A tyrosine near the C-terminus of UPF0335 protein MexAM1_META1p2947, from Methylorubrum extorquens, marks one end of a long helical site. From this hydrophobic corner, the site runs through an acidic stretch to a surface rich in lysine and arginine.

Target sequence: MAASPAPAVDPSSVAADQLKSIIERIERLEEEKAGIAGDIKDVYAEAKANGFDVKVLRKIISLRKRDHDERQEEEAILELYLQALGMA

The starting design is an 81-residue minibinder with two helices facing the site: SFEEDLEEVEEAREELKEKRREAWLEASEFGIENGLSKEEVQEKFEEIVEEKNKGFDKLDDKQNEVYDAEDAREARAAKNQ

Here is the predicted structure of the unmutated complex.
Amino acid sequence: MAASPAPAVDPSSVAADQLKSIIERIERLEEEKAGIAGDIKDVYAEAKANGFDVKVLRKIISLRKRDHDERQEEEAILELYLQALGMA
Amino acid sequence: SFEEDLEEVEEAREELKEKRREAWLEASEFGIENGLSKEEVQEKFEEIVEEKNKGFDKLDDKQNEVYDAEDAREARAAKNQ
């Protein structure tokens, strides 16, 4: 029974291949993110065409994000109080 | 670029969000140490949050500037065609 010879592995070549793979994956994700940003801009453009004020719409989105964060923070404070009262 | 400018605004939002979370926890610890009621802790937190909300409003203005700049770039490109 013959075993296939293992290729010689140069640690610097493996690290370079790994780095290249990581860079390519990040670049692909950056392209997807840019596409989503463009899609969002297109939705605002459609809203504008239908008579909406897009600056108001962007403000509404921003405010909804803040409100969500406030709920998460209130939950953290409740957890802090429970810990202080020994109700683990 | 438009995407890079938007990302910069979003990164600044994440930083401000984290600082707001820290203020919330700090106000809660202050309230526990000083025997404040839940309502008094909430009032203290709201004072801190109002100051931070001015920062968020400025970032909302910056975001609108980024969109306005992209609209101007698109308008110039369309006029040159």

All structures and binding effects here are model predictions, and experiments might show otherwise. Substitutions always refer to the binder, and each variant is built on and compared with the running best, initially the starting design.

If F2K and E7L are introduced, predicted binding is impaired. On the first helix, F2 rests against target K41 and E7 forms a salt bridge with target K33. The variant has no reliable pose, but placing lysine beside lysine and removing a charge pair are both plausible costs.

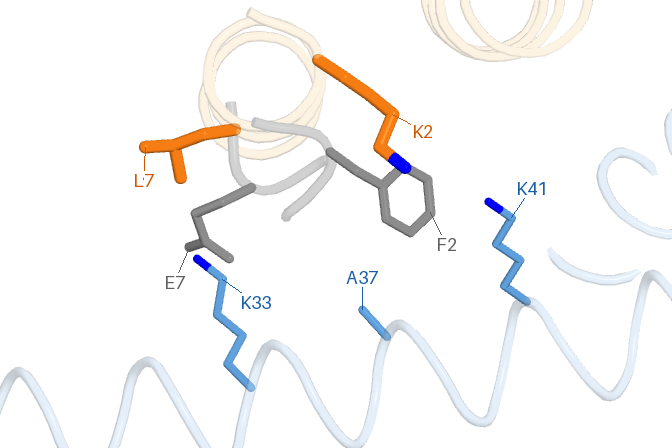
F2K and E7L near target K33, A37 and K41, with old side chains gray, new ones orange and target residues blue. Here and below, any dashes link polar atoms that lie close in one sampled model; the description keeps to bonds found in a majority of the models.

The expected effect of F2R, R20K and E74Q on affinity is strongly detrimental. Binder R20 pairs with target E70 and E73, while binder E74, on the second helix, pairs with target K41. The new complex is uncertain, though trading an acid for a base around that lysine looks unfavorable.

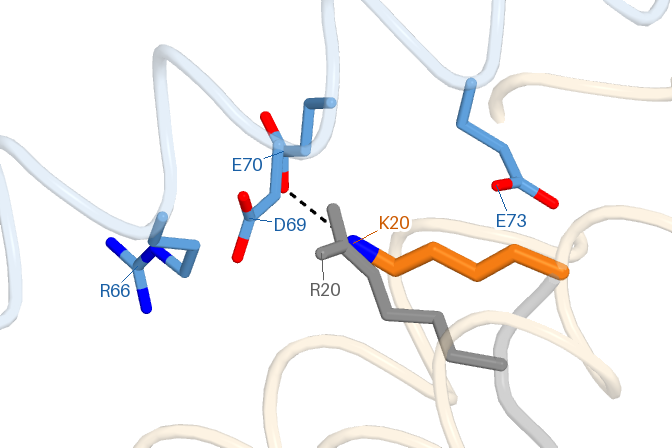
R20K with target R66, D69, E70 and E73.

The N64V, E70A variant is dropped, as it is predicted to bind far worse. Binder N64 hydrogen-bonds to target R58, which valine's side chain cannot do, and alanine offers less than binder E70 to lay against target K41. Without a dependable pose, both explanations are inferences.

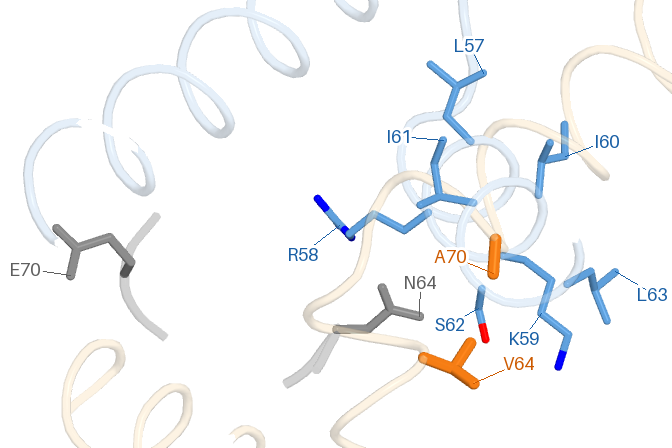
N64V and E70A, overlaid on the earlier pose, with target residues including R58, K59 and S62.

With S28V and N64Q, the computed verdict is impairment. Binder S28 touches target I77, and N64 lies against target K55 beside R58. Glutamine stays polar but is longer, and might fit poorly; the model cannot place this variant well enough to tell.

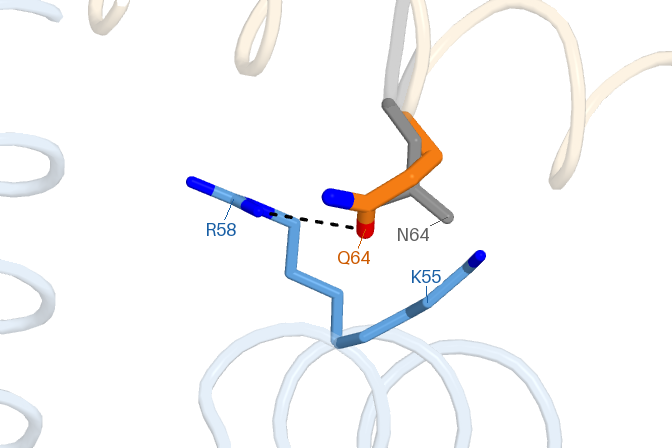
N64Q with target K55 and R58.

For F2V, R21I and E74L, the predicted effect on affinity is detrimental. Binder R21 only grazes target E73, whereas the other substitutions remove a ring and an acid from around target K41. That may matter more, but no trustworthy complex emerges.

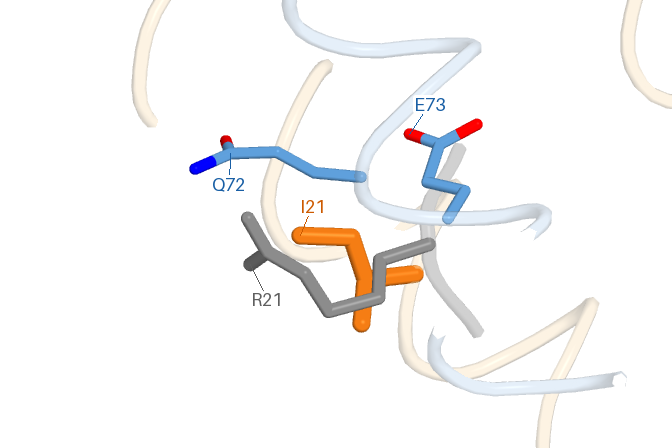
R21I with target Q72 and E73.

The R21T, F56V variant brings no predicted gain or loss, so the running best stands. Threonine hydrogen-bonds to target E73, while valine only brushes target S62 and R66, the arginine on which F56 rested. Binder K52 gains a salt bridge, R20 and D60 each lose one, and the changes may simply cancel.

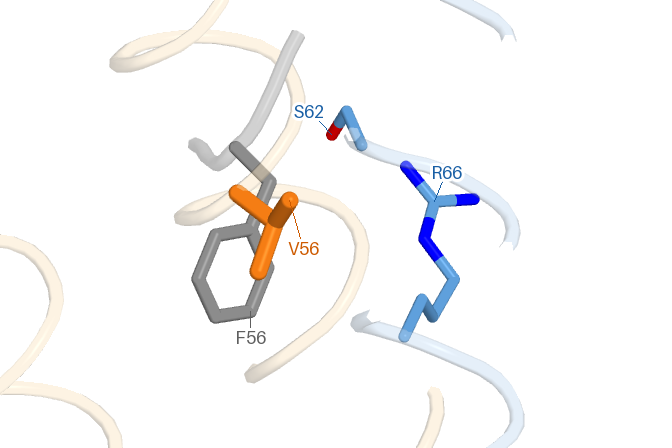
F56V with target S62 and R66.

If S28Y and N64D go in, predicted binding improves, and both are carried forward. Where serine reached only target I77, tyrosine also covers L80 and Y81. Aspartate keeps asparagine's size and its contact with target K55, but turns the hydrogen bond to R58 into a salt bridge. Both suit their surroundings, and either could be responsible.

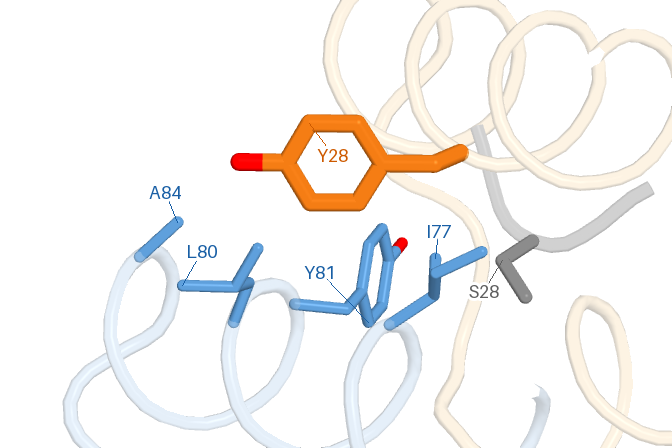
S28Y with target I77, L80, Y81 and A84.

The modelled effect of F2H and R20L on affinity is severely detrimental. Histidine puts a smaller, more polar ring beside target K41, and leucine cannot replace the salt bridge from R20 to target E73. The variant's own contacts are unresolved.

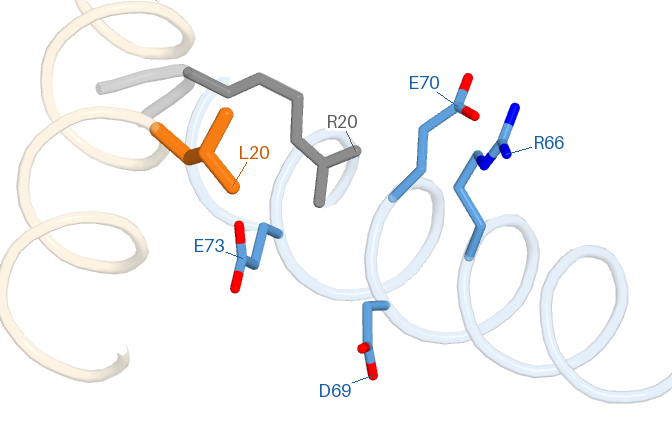
R20L, overlaid on the earlier pose, with target R66, D69, E70 and E73.

The L36F, D64I variant is discarded, with much weaker binding expected. L36, in the binder's loop, makes a backbone hydrogen bond to target Y81, which phenylalanine could in principle keep. Isoleucine must give up the salt bridge to target R58, making it the likelier suspect, although the pose is unreliable.

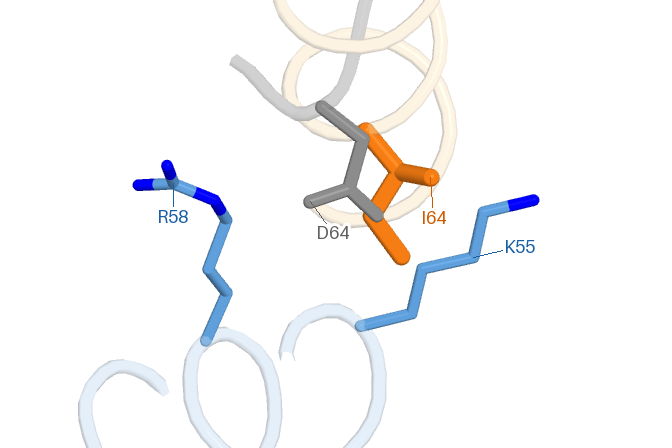
D64I with target K55 and R58.

Introducing G31D and N53R impairs predicted binding. Binder G31 makes a backbone hydrogen bond to target Y81; aspartate also bonds to that tyrosine, and position 53 still just grazes target R66. Binder Y28, however, loses target I77, and W24 loses target E70 and E74, so the added bulk may disturb neighboring packing.

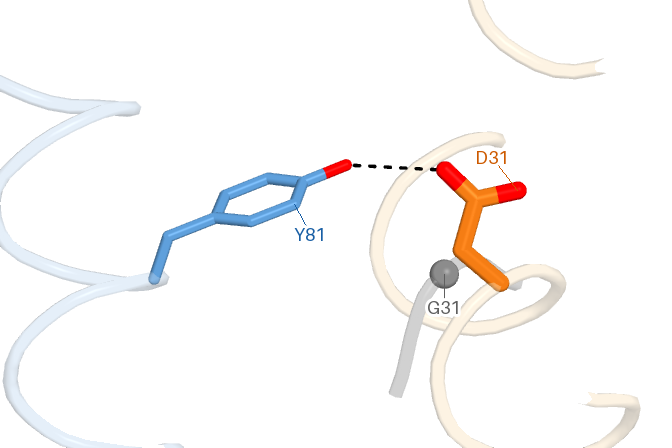
G31D with target Y81.

From F45R and E74D, no real effect on affinity is expected, and neither is retained. On the second helix, F45 lies across target E74, I77 and L78, and arginine exchanges this packing for a salt bridge to that glutamate. Binder D74 still reaches target K41, as binder E70 now does, perhaps offsetting lost hydrophobic contact.

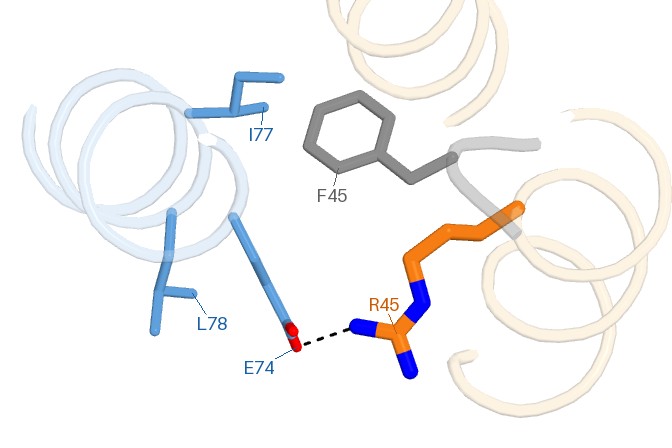
F45R with target E74, I77 and L78.

The R13K, D71E variant is a keeper, predicted to bind better. Lysine gives up arginine's hydrogen bond to target S62. The longer acid at binder position 71 switches from target K41 to K48, while binder E70 forms a salt bridge with K41. Spreading the acids over two lysines plausibly helps, though neither substitution is tested alone.

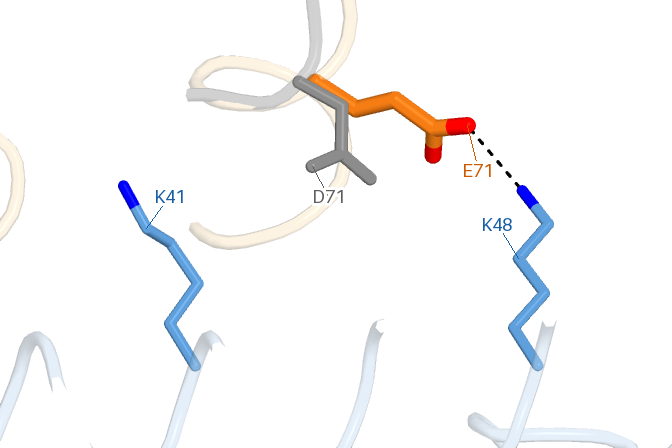
D71E with target K41 and K48.

If V49F and Q63L are introduced, computed binding is badly impaired. Both sit on the second helix, V49 against target E70 and Q63 at the fringe of target R58. No convincing pose results, and these modest contacts do not explain so large a loss.

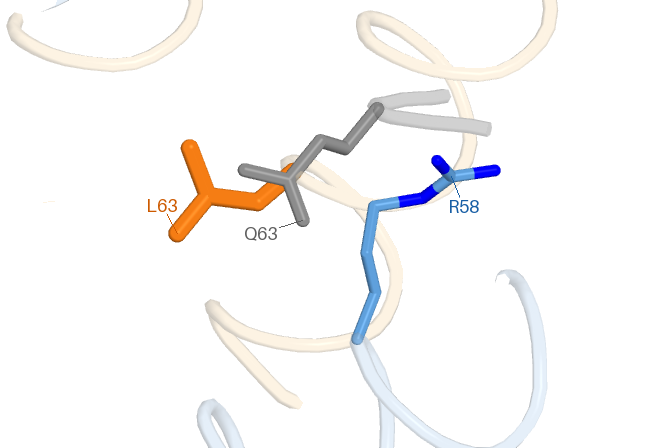
Q63L, overlaid on the earlier pose, with target R58.

The predicted effect of W24M, V49F and E70D on affinity is beneficial, and all three stay. Methionine keeps tryptophan's contacts with target E73, E74 and I77 but releases target E70. F49 spans target E70 and E74, and binder D70 preserves the bridge to target K41. The slimmer residue at 24 may make room for the ring at 49, which is evidently tolerable in this company.

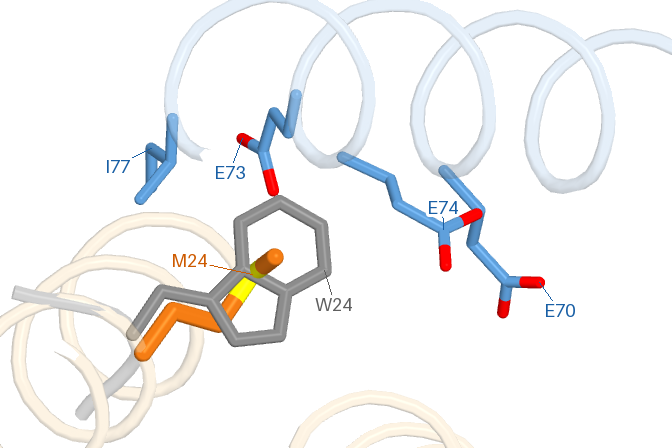
W24M with target E70, E73, E74 and I77.

The F2Y, K17L, F56W variant is dropped, with far poorer binding predicted. Leucine forfeits the salt bridge from binder K17 to target D69, while larger aromatics must fit beside target K41 and R66. The complex is too uncertain to apportion blame.

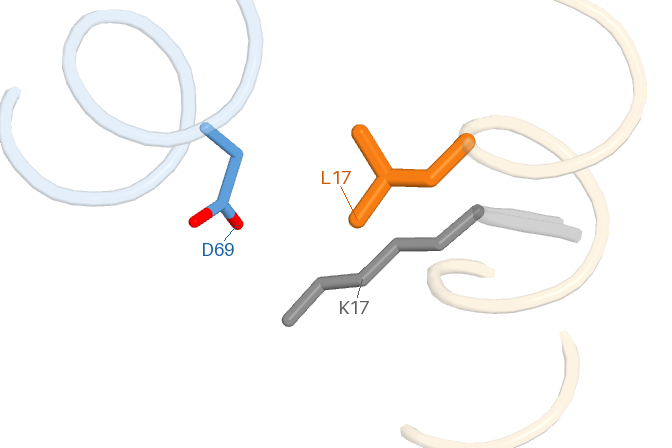
K17L with target D69.

With K17H, M24R and D64G, the modelled verdict is severe impairment. No firm pose is found, but histidine is a poor replacement for lysine opposite target D69, and arginine brings charge toward target I77. Glycine abandons target R58 and may also loosen the second helix.

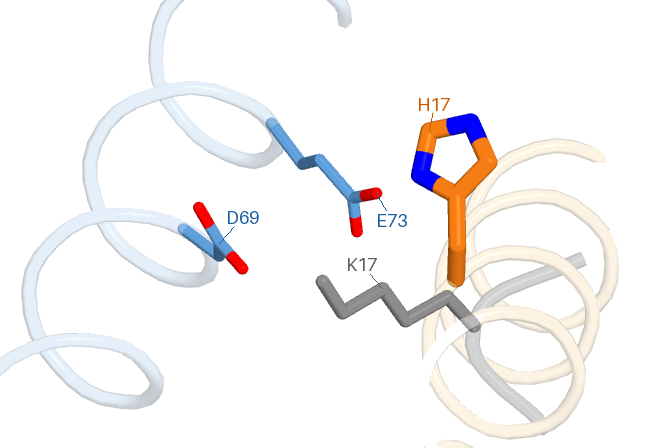
K17H, overlaid on the earlier pose, with target D69 and E73.

For Y28W, L36E and E46R, the expected effect on affinity is detrimental. Tryptophan touches the same target I77, L80 and Y81 as tyrosine, and the loop keeps its backbone bond to Y81. Arginine removes binder E46 from its like-charge encounter with target E74 but finds no stable partner. These contacts leave the loss unexplained.

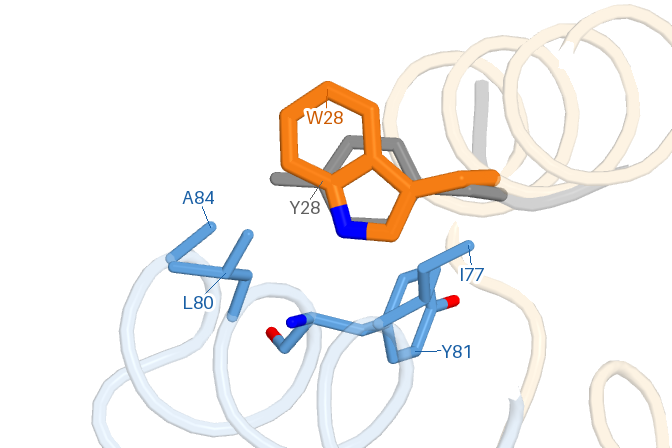
Y28W with target I77, L80, Y81 and A84.

The E3L, A27V, Y28I variant is kept, with better binding predicted. On the first helix, leucine offers target A34 a nonpolar partner in place of glutamate, and position 27 still has no lasting target contact. Isoleucine holds target I77 and Y81 but releases L80, while binder I32 gains target A84. A compact side chain may let this end settle better, though the credit cannot be divided.

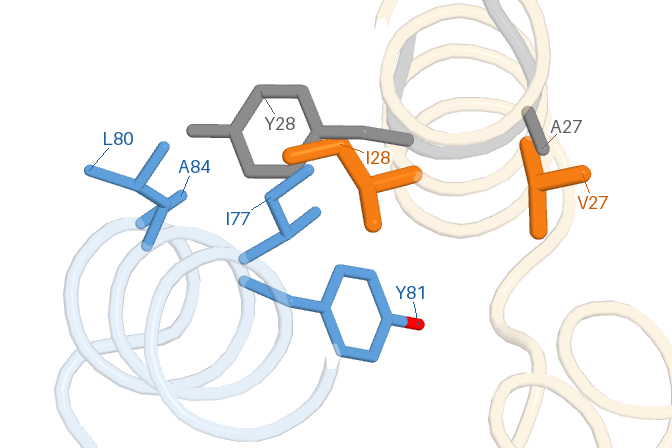
Y28I and A27V with target I77, L80, Y81 and A84.

If M24F and E46R are introduced, predicted binding is impaired. Phenylalanine keeps target E73 and I77 but loses target E74, and binder R21 loses its bridge to target E73. In the running best, binder E46 pairs with target R71 despite lying near target E74; arginine sacrifices that pairing and gains nothing steady. Either change could account for the decline.

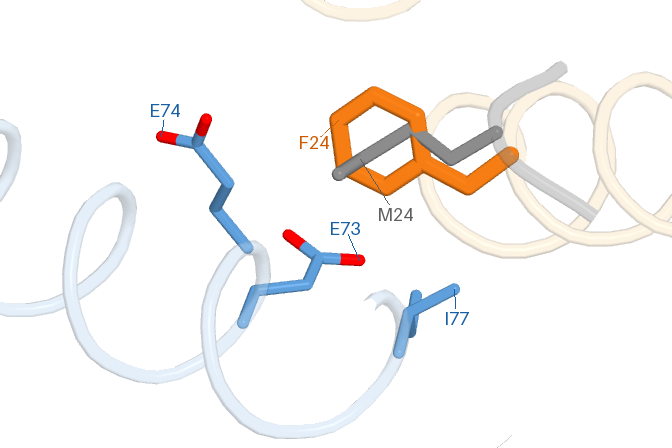
M24F with target E73, E74 and I77.

The best design overall is the one that took E3L, A27V and Y28I, and it also carries R13K, W24M, V49F, N64D, E70D and D71E. It has a confidently modelled interface and is predicted to bind far better than the start.

Final sequence: SFLEDLEEVEEAKEELKEKRREAMLEVIEFGIENGLSKEEVQEKFEEIFEEKNKGFDKLDDKQDEVYDADEAREARAAKNQ

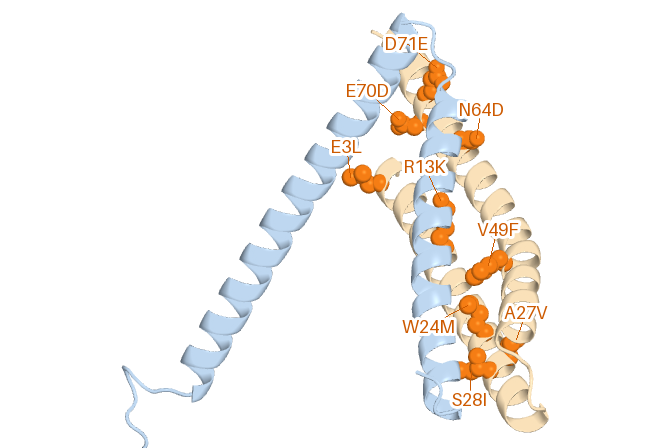
The whole final complex, with the target pale blue, the binder pale orange and side chains that differ from the start as orange spheres.

The predictions favor a binder that matches each zone of this target, bearing in mind that every variant combined substitutions. Along the basic surface they favor acids: binder D57 and D60 for target K59 and R66, D64 for R58, D68 for K55, E71 for K48, and D70 and E74 for K41. Binder F2 and Y67 add aromatic packing against that last lysine. Opposite the acidic stretch they favor bases, with binder K17 meeting target D69 and R20 and R21 meeting target E73.

Where the acidic stretch runs into target I77, L78, Y81 and A84, the preference is for fitted hydrophobic side chains: flexible methionine at binder position 24, isoleucine at 28 and 32, and phenylalanine at 49 and 45, although arginine is tolerated at 45. Binder G31 and L36 hold target Y81 through backbone hydrogen bonds.

The predictions argue against replacing binder F2, K17 or R20, putting anything but aspartate in place of asparagine at 64, or reversing the charge at 46, since every variant doing so fares worse. Nor do they reward bulk for its own sake, as the best design has smaller side chains at 24 and 28 than the aromatics tried there.